# Design review: a minibinder against an Imm33-like domain

The binder covers a patch of β-strands and flanking loops on an Imm33-like domain-containing protein from Pseudomonadota. The strands present many aromatic and aliphatic side chains, while one loop carries a cluster of aspartates. The starting design, 83 residues long, meets this surface mainly through helix 4, with further contacts from helices 2 and 3.

Target: MTDDPVAMRERQEAVCARYGLRAAEPEDMVAVAMSTLGKAPVYGTRVMLSEGRNVSWFFHCGEYSDADDFYQPLHVAHLSTFLPLVLPYLMLPAGARFIIDDTGYEDIWMDLPDNEASA

Starting design: MTREEALAEIERIIDENPNLSPAEKENAKSLVREGELDPPAMVKVIKKKGLKSSFEWLTLILSLIGKAIVLLQKDKIERRRNR

Predicted structure:
Amino acid sequence: MTDDPVAMRERQEAVCARYGLRAAEPEDMVAVAMSTLGKAPVYGTRVMLSEGRNVSWFFHCGEYSDADDFYQPLHVAHLSTFLPLVLPYLMLPAGARFIIDDTGYEDIWMDLPDNEASA
Amino acid sequence: MTREEALAEIERIIDENPNLSPAEKENAKSLVREGELDPPAMVKVIKKKGLKSSFEWLTLILSLIGKAIVLLQKDKIERRRNR
């Protein structure tokens, strides 16, 4: 199941380059809705956080639930076991969002909500 | 209860938890301060659940941050899928 780490890093950098984005290392921990694993599509959001934060990536599959235990912390080293589909996208910088599935569907964009002043 | 009052209450509850290391306390407080949370709602959940371990705290904090992320962005995601 585990891919070559060098090959995976190359894929991660290629994804960022395809969209003209500077690759950014993920934190050691991500948030995963573990109860949704196996469903489609897979949603990812990397939020912009202040320096020193442990978690910026949030992944869930299929339908969102507002349960207060919907997301769990997961060390990034375990993603290859639980949600390998997201691995190529881990280097996308803060503000990145994606929708992907196991058929090859891929929609990636930078969500910069309300960056522009309305006045 | 104001946002600032709720944040201070959450941080006090974190600090008083004997089951968290100093590093775990700082991580939890940092996530709470920087997240797009609803702090008054969070105070209510925290007091109801009586959380003990760092896993339970992180699970709650991440779930509340994720809720804000998904709810604030739901319309944008749906509009993007339709284009």

All structures and binding changes here are computed predictions, not observations. Each round applies its swaps to the baseline, the best design so far.

## Round 1: Gly66Leu + Arg80Leu

On helix 4, Gly66 grazes target Phe58, Tyr64 and Tyr71, while binder Arg80 forms a salt bridge with target Asp107 and rests on Trp109. Carrying leucine at both positions, the modelled complex appears far less stable than the baseline. No reliable pose emerges. Crowding at position 66 or the loss of charge at 80 could be responsible.

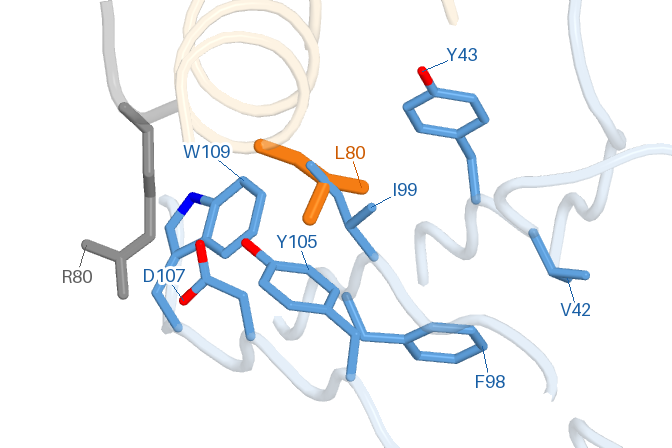
Arg80Leu overlaid on the baseline pose, with the old side chain gray, the new one orange and target residues, including Asp107 and Trp109, blue. Dashes in these pictures mark polar contacts in a single prediction; some don't hold up in repeat predictions, and the text doesn't count them.

## Round 2: Ile65Phe

Ile65, on helix 4, lies against target Phe58. One would expect the Ile65Phe variant to bind about as tightly as the baseline. The ring keeps that contact and reaches target Arg53, suggesting spare room but little reward for filling it.

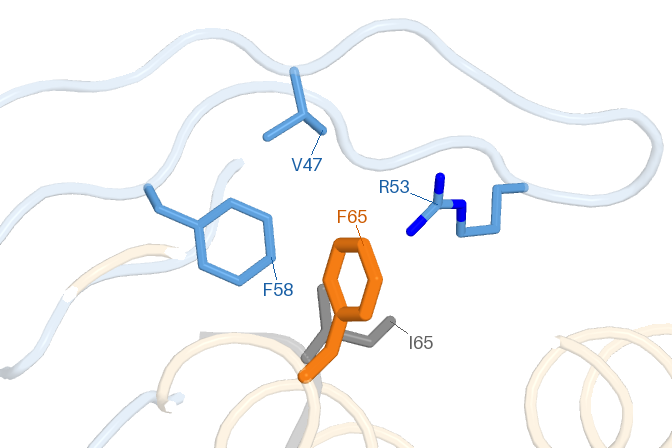
Ile65Phe beside target Val47, Arg53 and Phe58.

## Round 3: Leu60Asn

Leu60, on helix 4, touches target Asp68. Judged against the baseline, Leu60Asn confers diminished predicted binding. The variant cannot be placed confidently. Asparagine is more polar and a poorer helix former, so it may support this segment less well.

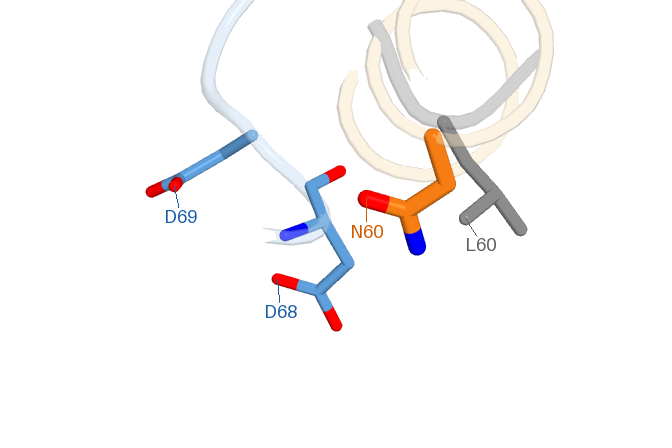
Leu60Asn beside target Asp68 and Asp69.

## Round 4: Glu34His + Lys67Leu

Glu34, on helix 2, hydrogen-bonds to target Ser50 and touches Arg53; Lys67, on helix 4, lies against target Tyr64 and Asp66. Glu34His + Lys67Leu has essentially no predicted effect. Histidine shifts to target Glu51 and Gly52, while leucine keeps both of lysine's partners. The new loop contacts may offset the lost hydrogen bond.

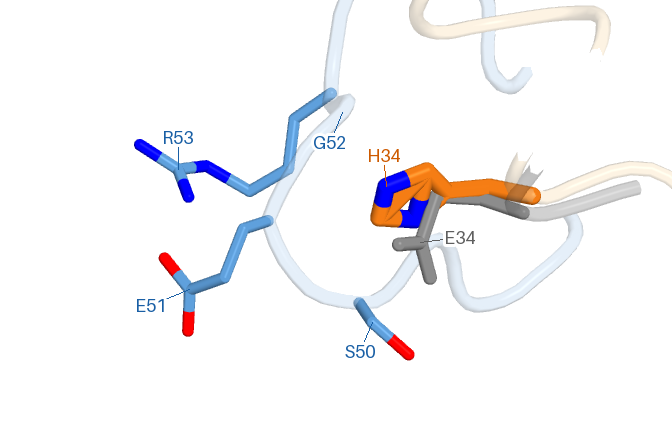
Glu34His beside target Ser50, Glu51, Gly52 and Arg53.

## Round 5: Ser30Ala + Val70Met

Ser30, on helix 2, makes a backbone hydrogen bond to target Arg53, and Val70, on helix 4, touches target Tyr64. The double variant's computed affinity is roughly maintained. Alanine only brushes the target, while methionine adds target His60. Binder Lys76 gains a salt bridge to target Asp111 and binder Ile69 loses target Thr45, so gains and losses may cancel.

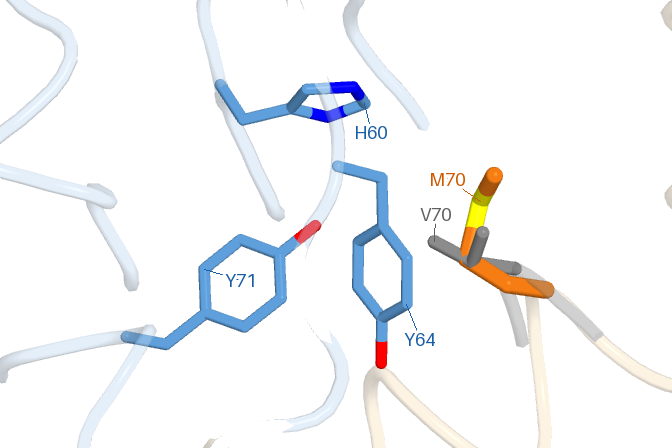
Val70Met beside target His60, Tyr64 and Tyr71.

## Round 6: Ser63Ile

Ser63, on helix 4, hydrogen-bonds to the backbone of target Asp68, Phe70 and Tyr71. After Ser63Ile, predicted binding is reduced. No dependable pose results, plausibly because isoleucine puts branched bulk where a small hydroxyl engages the loop.

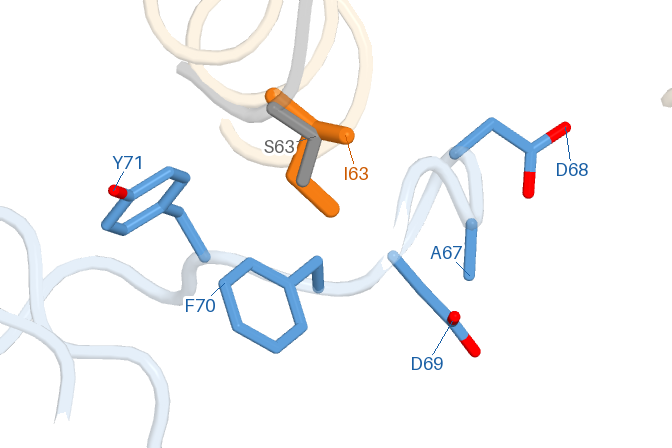
Ser63Ile overlaid on the baseline pose, beside target Asp68, Phe70 and Tyr71.

## Round 7: Lys67Arg

Binder Lys67 lies along target Tyr64 and Asp66. Carrying Lys67Arg, the modelled complex appears about as stable as the baseline. Arginine keeps only the aspartate contact, which suggests that touching the tyrosine from here matters little.

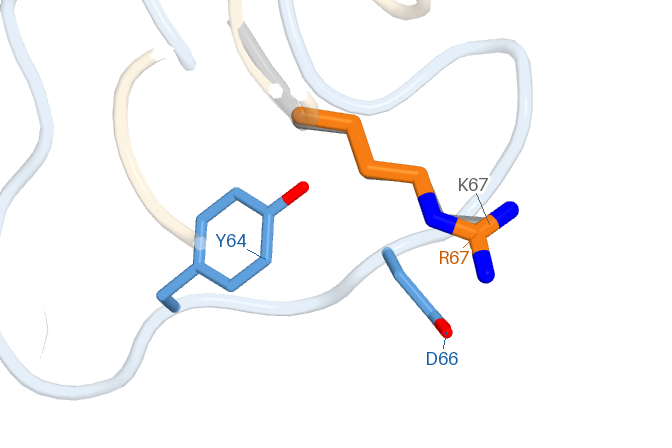
Lys67Arg beside target Tyr64 and Asp66.

## Round 8: Phe55Pro

Phe55, early in helix 4, covers target Gln72 and Pro73. One would expect the Phe55Pro variant to bind far more weakly than the baseline. Its placement is uncertain. Proline removes the aromatic surface and may also distort the helix.

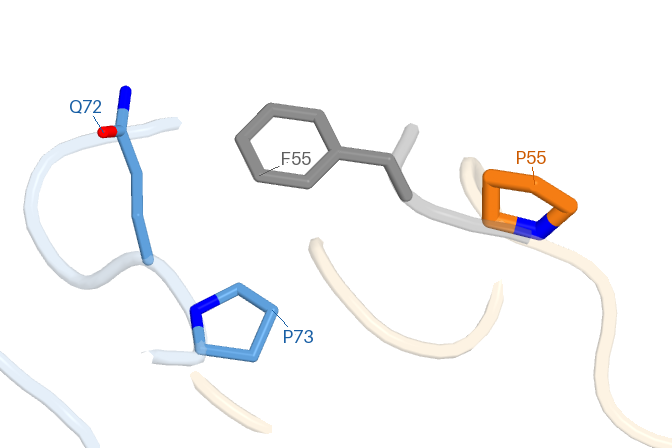
Phe55Pro beside target Gln72 and Pro73.

## Round 9: Glu36Phe

Glu36, in the loop after helix 2, has no steady target contact. Judged against the baseline, Glu36Phe confers greatly improved predicted binding. The ring settles on target Leu49, which binder Glu34 now also touches, and binder Lys76 pairs with target Asp111. Covering the hydrophobic leucine probably drives the gain. The swap is carried forward.

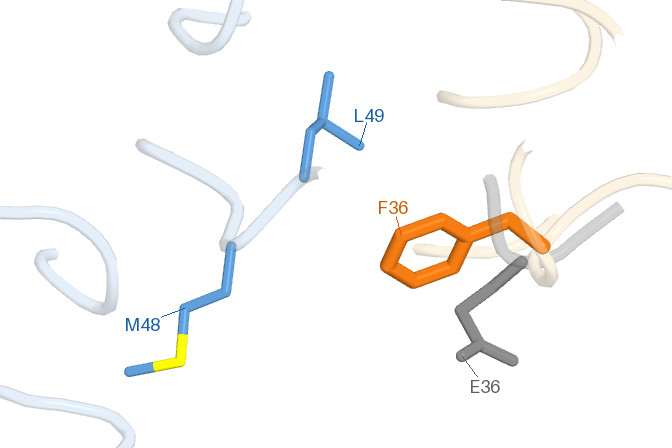
Glu36Phe beside target Met48 and Leu49.

## Round 10: Asn17Tyr + Thr59Ser

Asn17, in a binder loop, makes no lasting target contact; Thr59, on helix 4, touches target Asp69. The paired swaps are predicted to be strongly unfavorable. Tyrosine finds no partner, serine only skims the target, and binder Ser30 and Glu34 lose their bonds to target Arg53. Losing threonine's methyl may loosen the fit, but neither swap is tested alone.

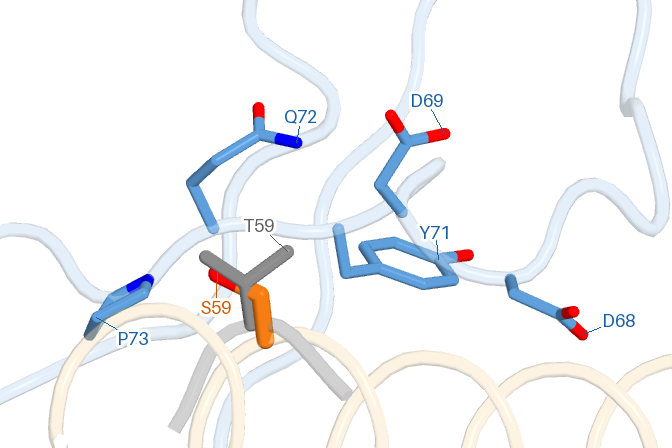
Thr59Ser beside target Asp68, Asp69 and Gln72.

## Round 11: Glu34Trp

Binder Glu34 now touches target Leu49, hydrogen-bonds to Ser50 and forms a salt bridge with Arg53. The Glu34Trp variant's computed affinity decreases sharply. Tryptophan lies on target Val47 and Leu49 without those polar bonds, and binder Phe36 loses its hold on the leucine. The two rings may compete for one patch.

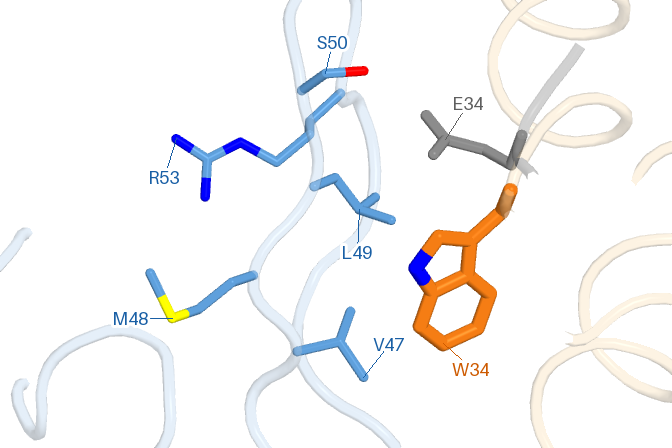
Glu34Trp beside target Val47, Leu49, Ser50 and Arg53.

## Round 12: Phe55Lys + Ser63Ile

Binder Phe55 covers target Gln72 and Pro73, and binder Ser63 bonds to the neighboring loop's backbone. After both swaps, predicted binding is greatly reduced. There is no trustworthy pose, though losing both the ring and the hydroxyl is a likely cause.

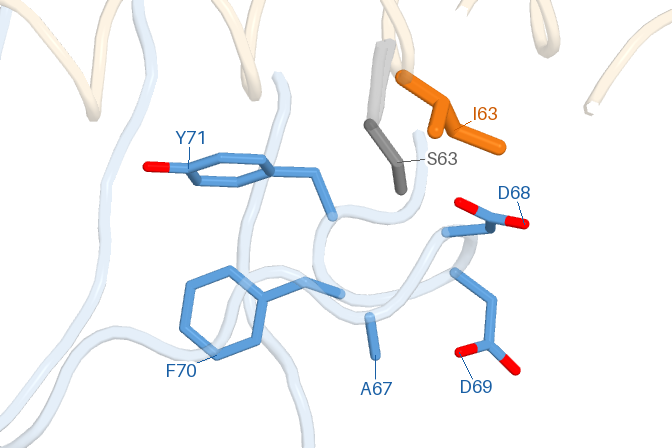
Ser63Ile beside target Asp68, Phe70 and Tyr71.

## Round 13: Leu58Phe

Leu58, on helix 4, touches target Met29 and Pro73. Carrying Leu58Phe, the modelled complex appears about as stable as the baseline. The ring keeps both partners, so either hydrophobic residue seems adequate, although helix 2 trades contacts with target Arg53 for Asn54.

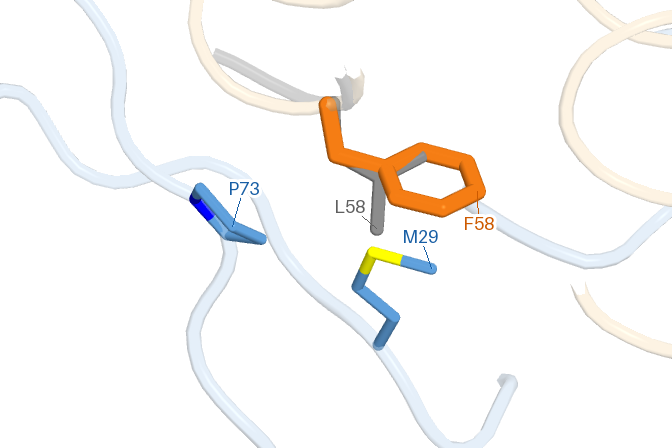
Leu58Phe beside target Met29 and Pro73.

## Round 14: Thr59Tyr

Binder Thr59 sits against target Asp69. One would expect the Thr59Tyr variant to bind much more weakly than the baseline. No convincing pose is found, perhaps because tyrosine is too large to fit against the loop.

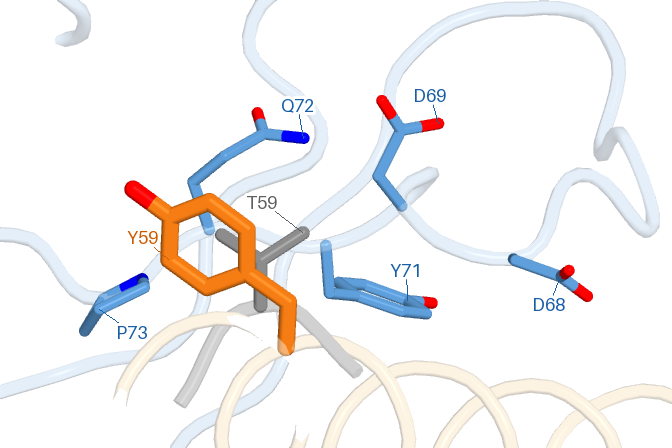
Thr59Tyr beside target Asp69, Tyr71 and Gln72.

## Round 15: Arg81Tyr

Arg81, late in helix 4, touches and hydrogen-bonds to target Tyr43. Judged against the baseline, Arg81Tyr confers improved predicted binding. Tyrosine lies against target Pro41, Ile99 and Tyr105 and hydrogen-bonds to Asp101. A ring with a polar tip seems to suit this hydrophobic patch with an acidic edge. The swap joins the baseline.

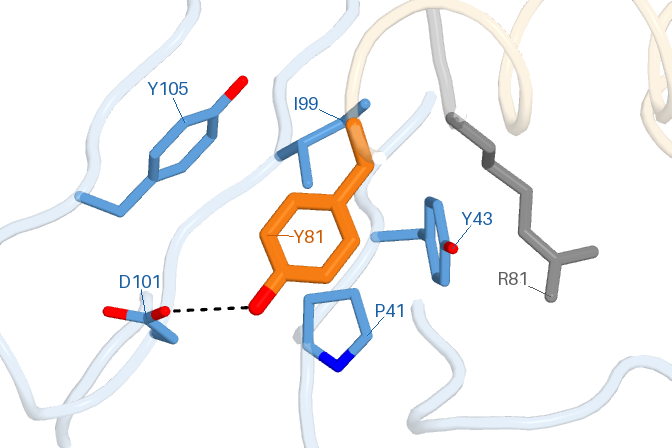
Arg81Tyr beside target Pro41, Tyr43, Ile99, Asp101 and Tyr105.

## Round 16: Leu60Glu + Ile65Arg

Binder Leu60 touches target Asp68, and binder Ile65 touches target Leu49 and Phe58. The two swaps together are computed to be highly unfavorable. Glutamate sits close to the like-charged aspartate, and both arginine and binder Phe36 are out of contact with target Leu49. Repulsion and poorer hydrophobic cover may both contribute.

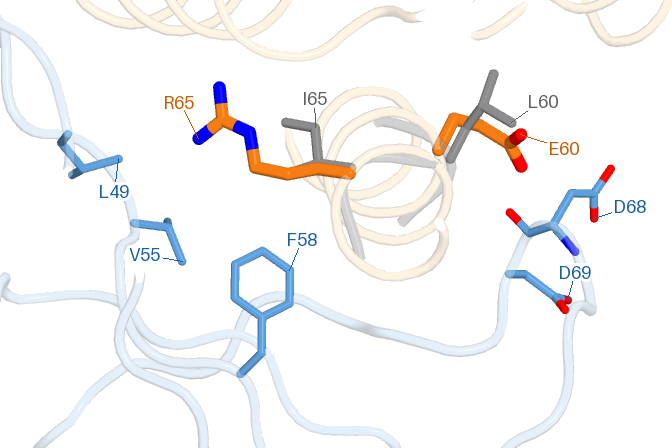
Leu60Glu + Ile65Arg beside target Leu49, Phe58 and Asp68.

## Round 17: Glu34Pro

In this baseline, binder Glu34 hydrogen-bonds along target Ser50, Glu51 and Gly52 and touches Leu49. The Glu34Pro variant's predicted affinity decreases. Proline merely grazes the leucine, and the missing hydrogen bonds probably account for the decline.

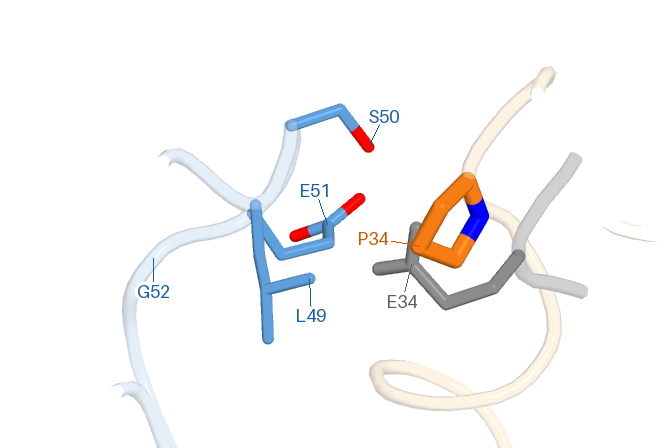
Glu34Pro beside target Leu49, Ser50, Glu51 and Gly52.

## Round 18: Ser30Ala + Leu37Ile

Binder Ser30 now only brushes target Glu51 and Gly52, and Leu37, in a binder loop, has no steady target contact. After both swaps, predicted binding is improved. Alanine and binder Glu34 rest on target Arg53, and binder Leu31 reaches target Val55, while isoleucine stays off the interface. Helix 2 may seat better, though neither swap can be credited alone. Both are carried forward.

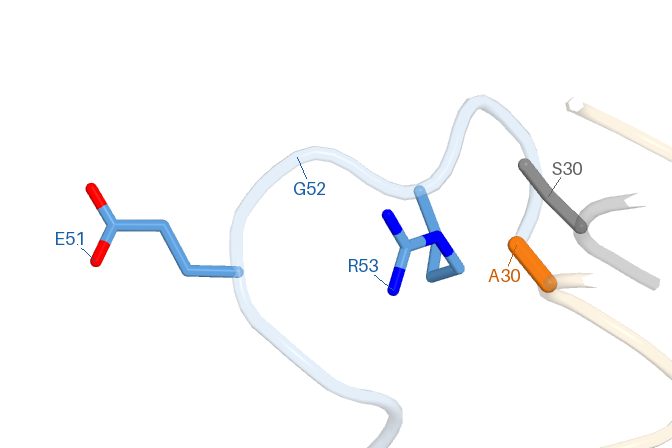
Ser30Ala beside target Glu51, Gly52 and Arg53.

## Round 19: Ser63Asn + Ile69Tyr

Binder Ser63 bonds to the backbone of the target's acidic loop, and Ile69, also on helix 4, covers target Thr45, Val47 and Phe58. Carrying both swaps, the modelled complex appears less stable than the baseline. Asparagine retains the hydrogen bonds. Tyrosine bonds to the backbone of target Met48 but leaves Thr45 and Phe58, and binder Phe36 loses target Val47. Poorer packing is a plausible cause, though the swaps' effects cannot be separated.

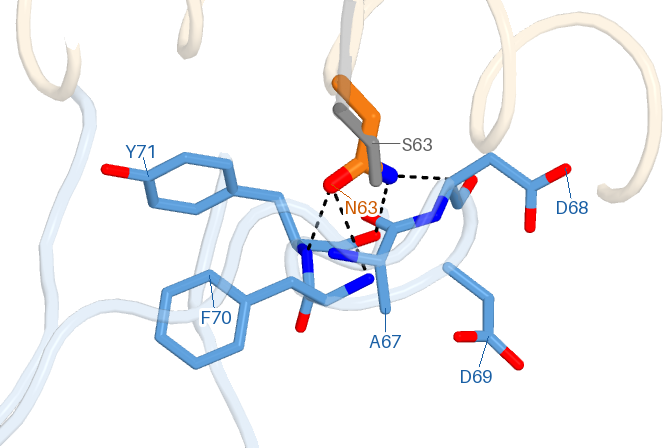
Ser63Asn beside target Asp68, Asp69, Phe70 and Tyr71.

## Ser30Ala + Glu36Phe + Leu37Ile + Arg81Tyr

The best design of the series is the round 18 variant, which carries these four swaps and is predicted, with a confidently modelled interface, to bind far better than the start.

Final design: MTREEALAEIERIIDENPNLSPAEKENAKALVREGFIDPPAMVKVIKKKGLKSSFEWLTLILSLIGKAIVLLQKDKIERRYNR

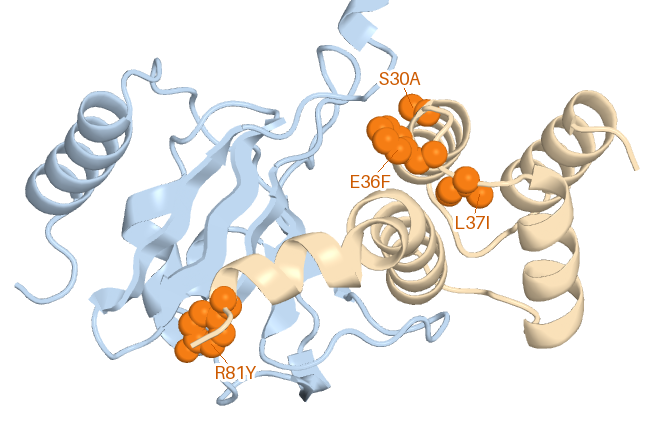
The final complex, with the target pale blue, the binder pale orange and side chains that differ from the start as orange spheres.

## What this target wants from a binder

The predictions favor a helix that lays hydrophobic side chains across the strands. Binder Phe55 and Leu58 cover target Pro73, while binder Leu62 (never varied), Ile65 and Ile69 surround target Phe58. At the helix's far end, they favor tyrosine at 81, beside an Arg80 that pairs with target Asp107. Facing the acidic loop, they favor keeping binder Thr59, Leu60 and a small hydrogen-bonding residue at 63.

Around target Leu49 and Ser50, the predictions favor phenylalanine at binder position 36 next to a polar residue such as Glu34, with binder Ala30 and Ile37 helping as a pair. Binder positions 58, 65 and 67 accept similar side chains without evident gain. The predictions argue against proline at 34 or 55, tryptophan at 34, tyrosine at 59 and isoleucine at 63. On the weaker evidence of paired swaps, they also discourage bulk at 66 and an acidic side chain facing target Asp68.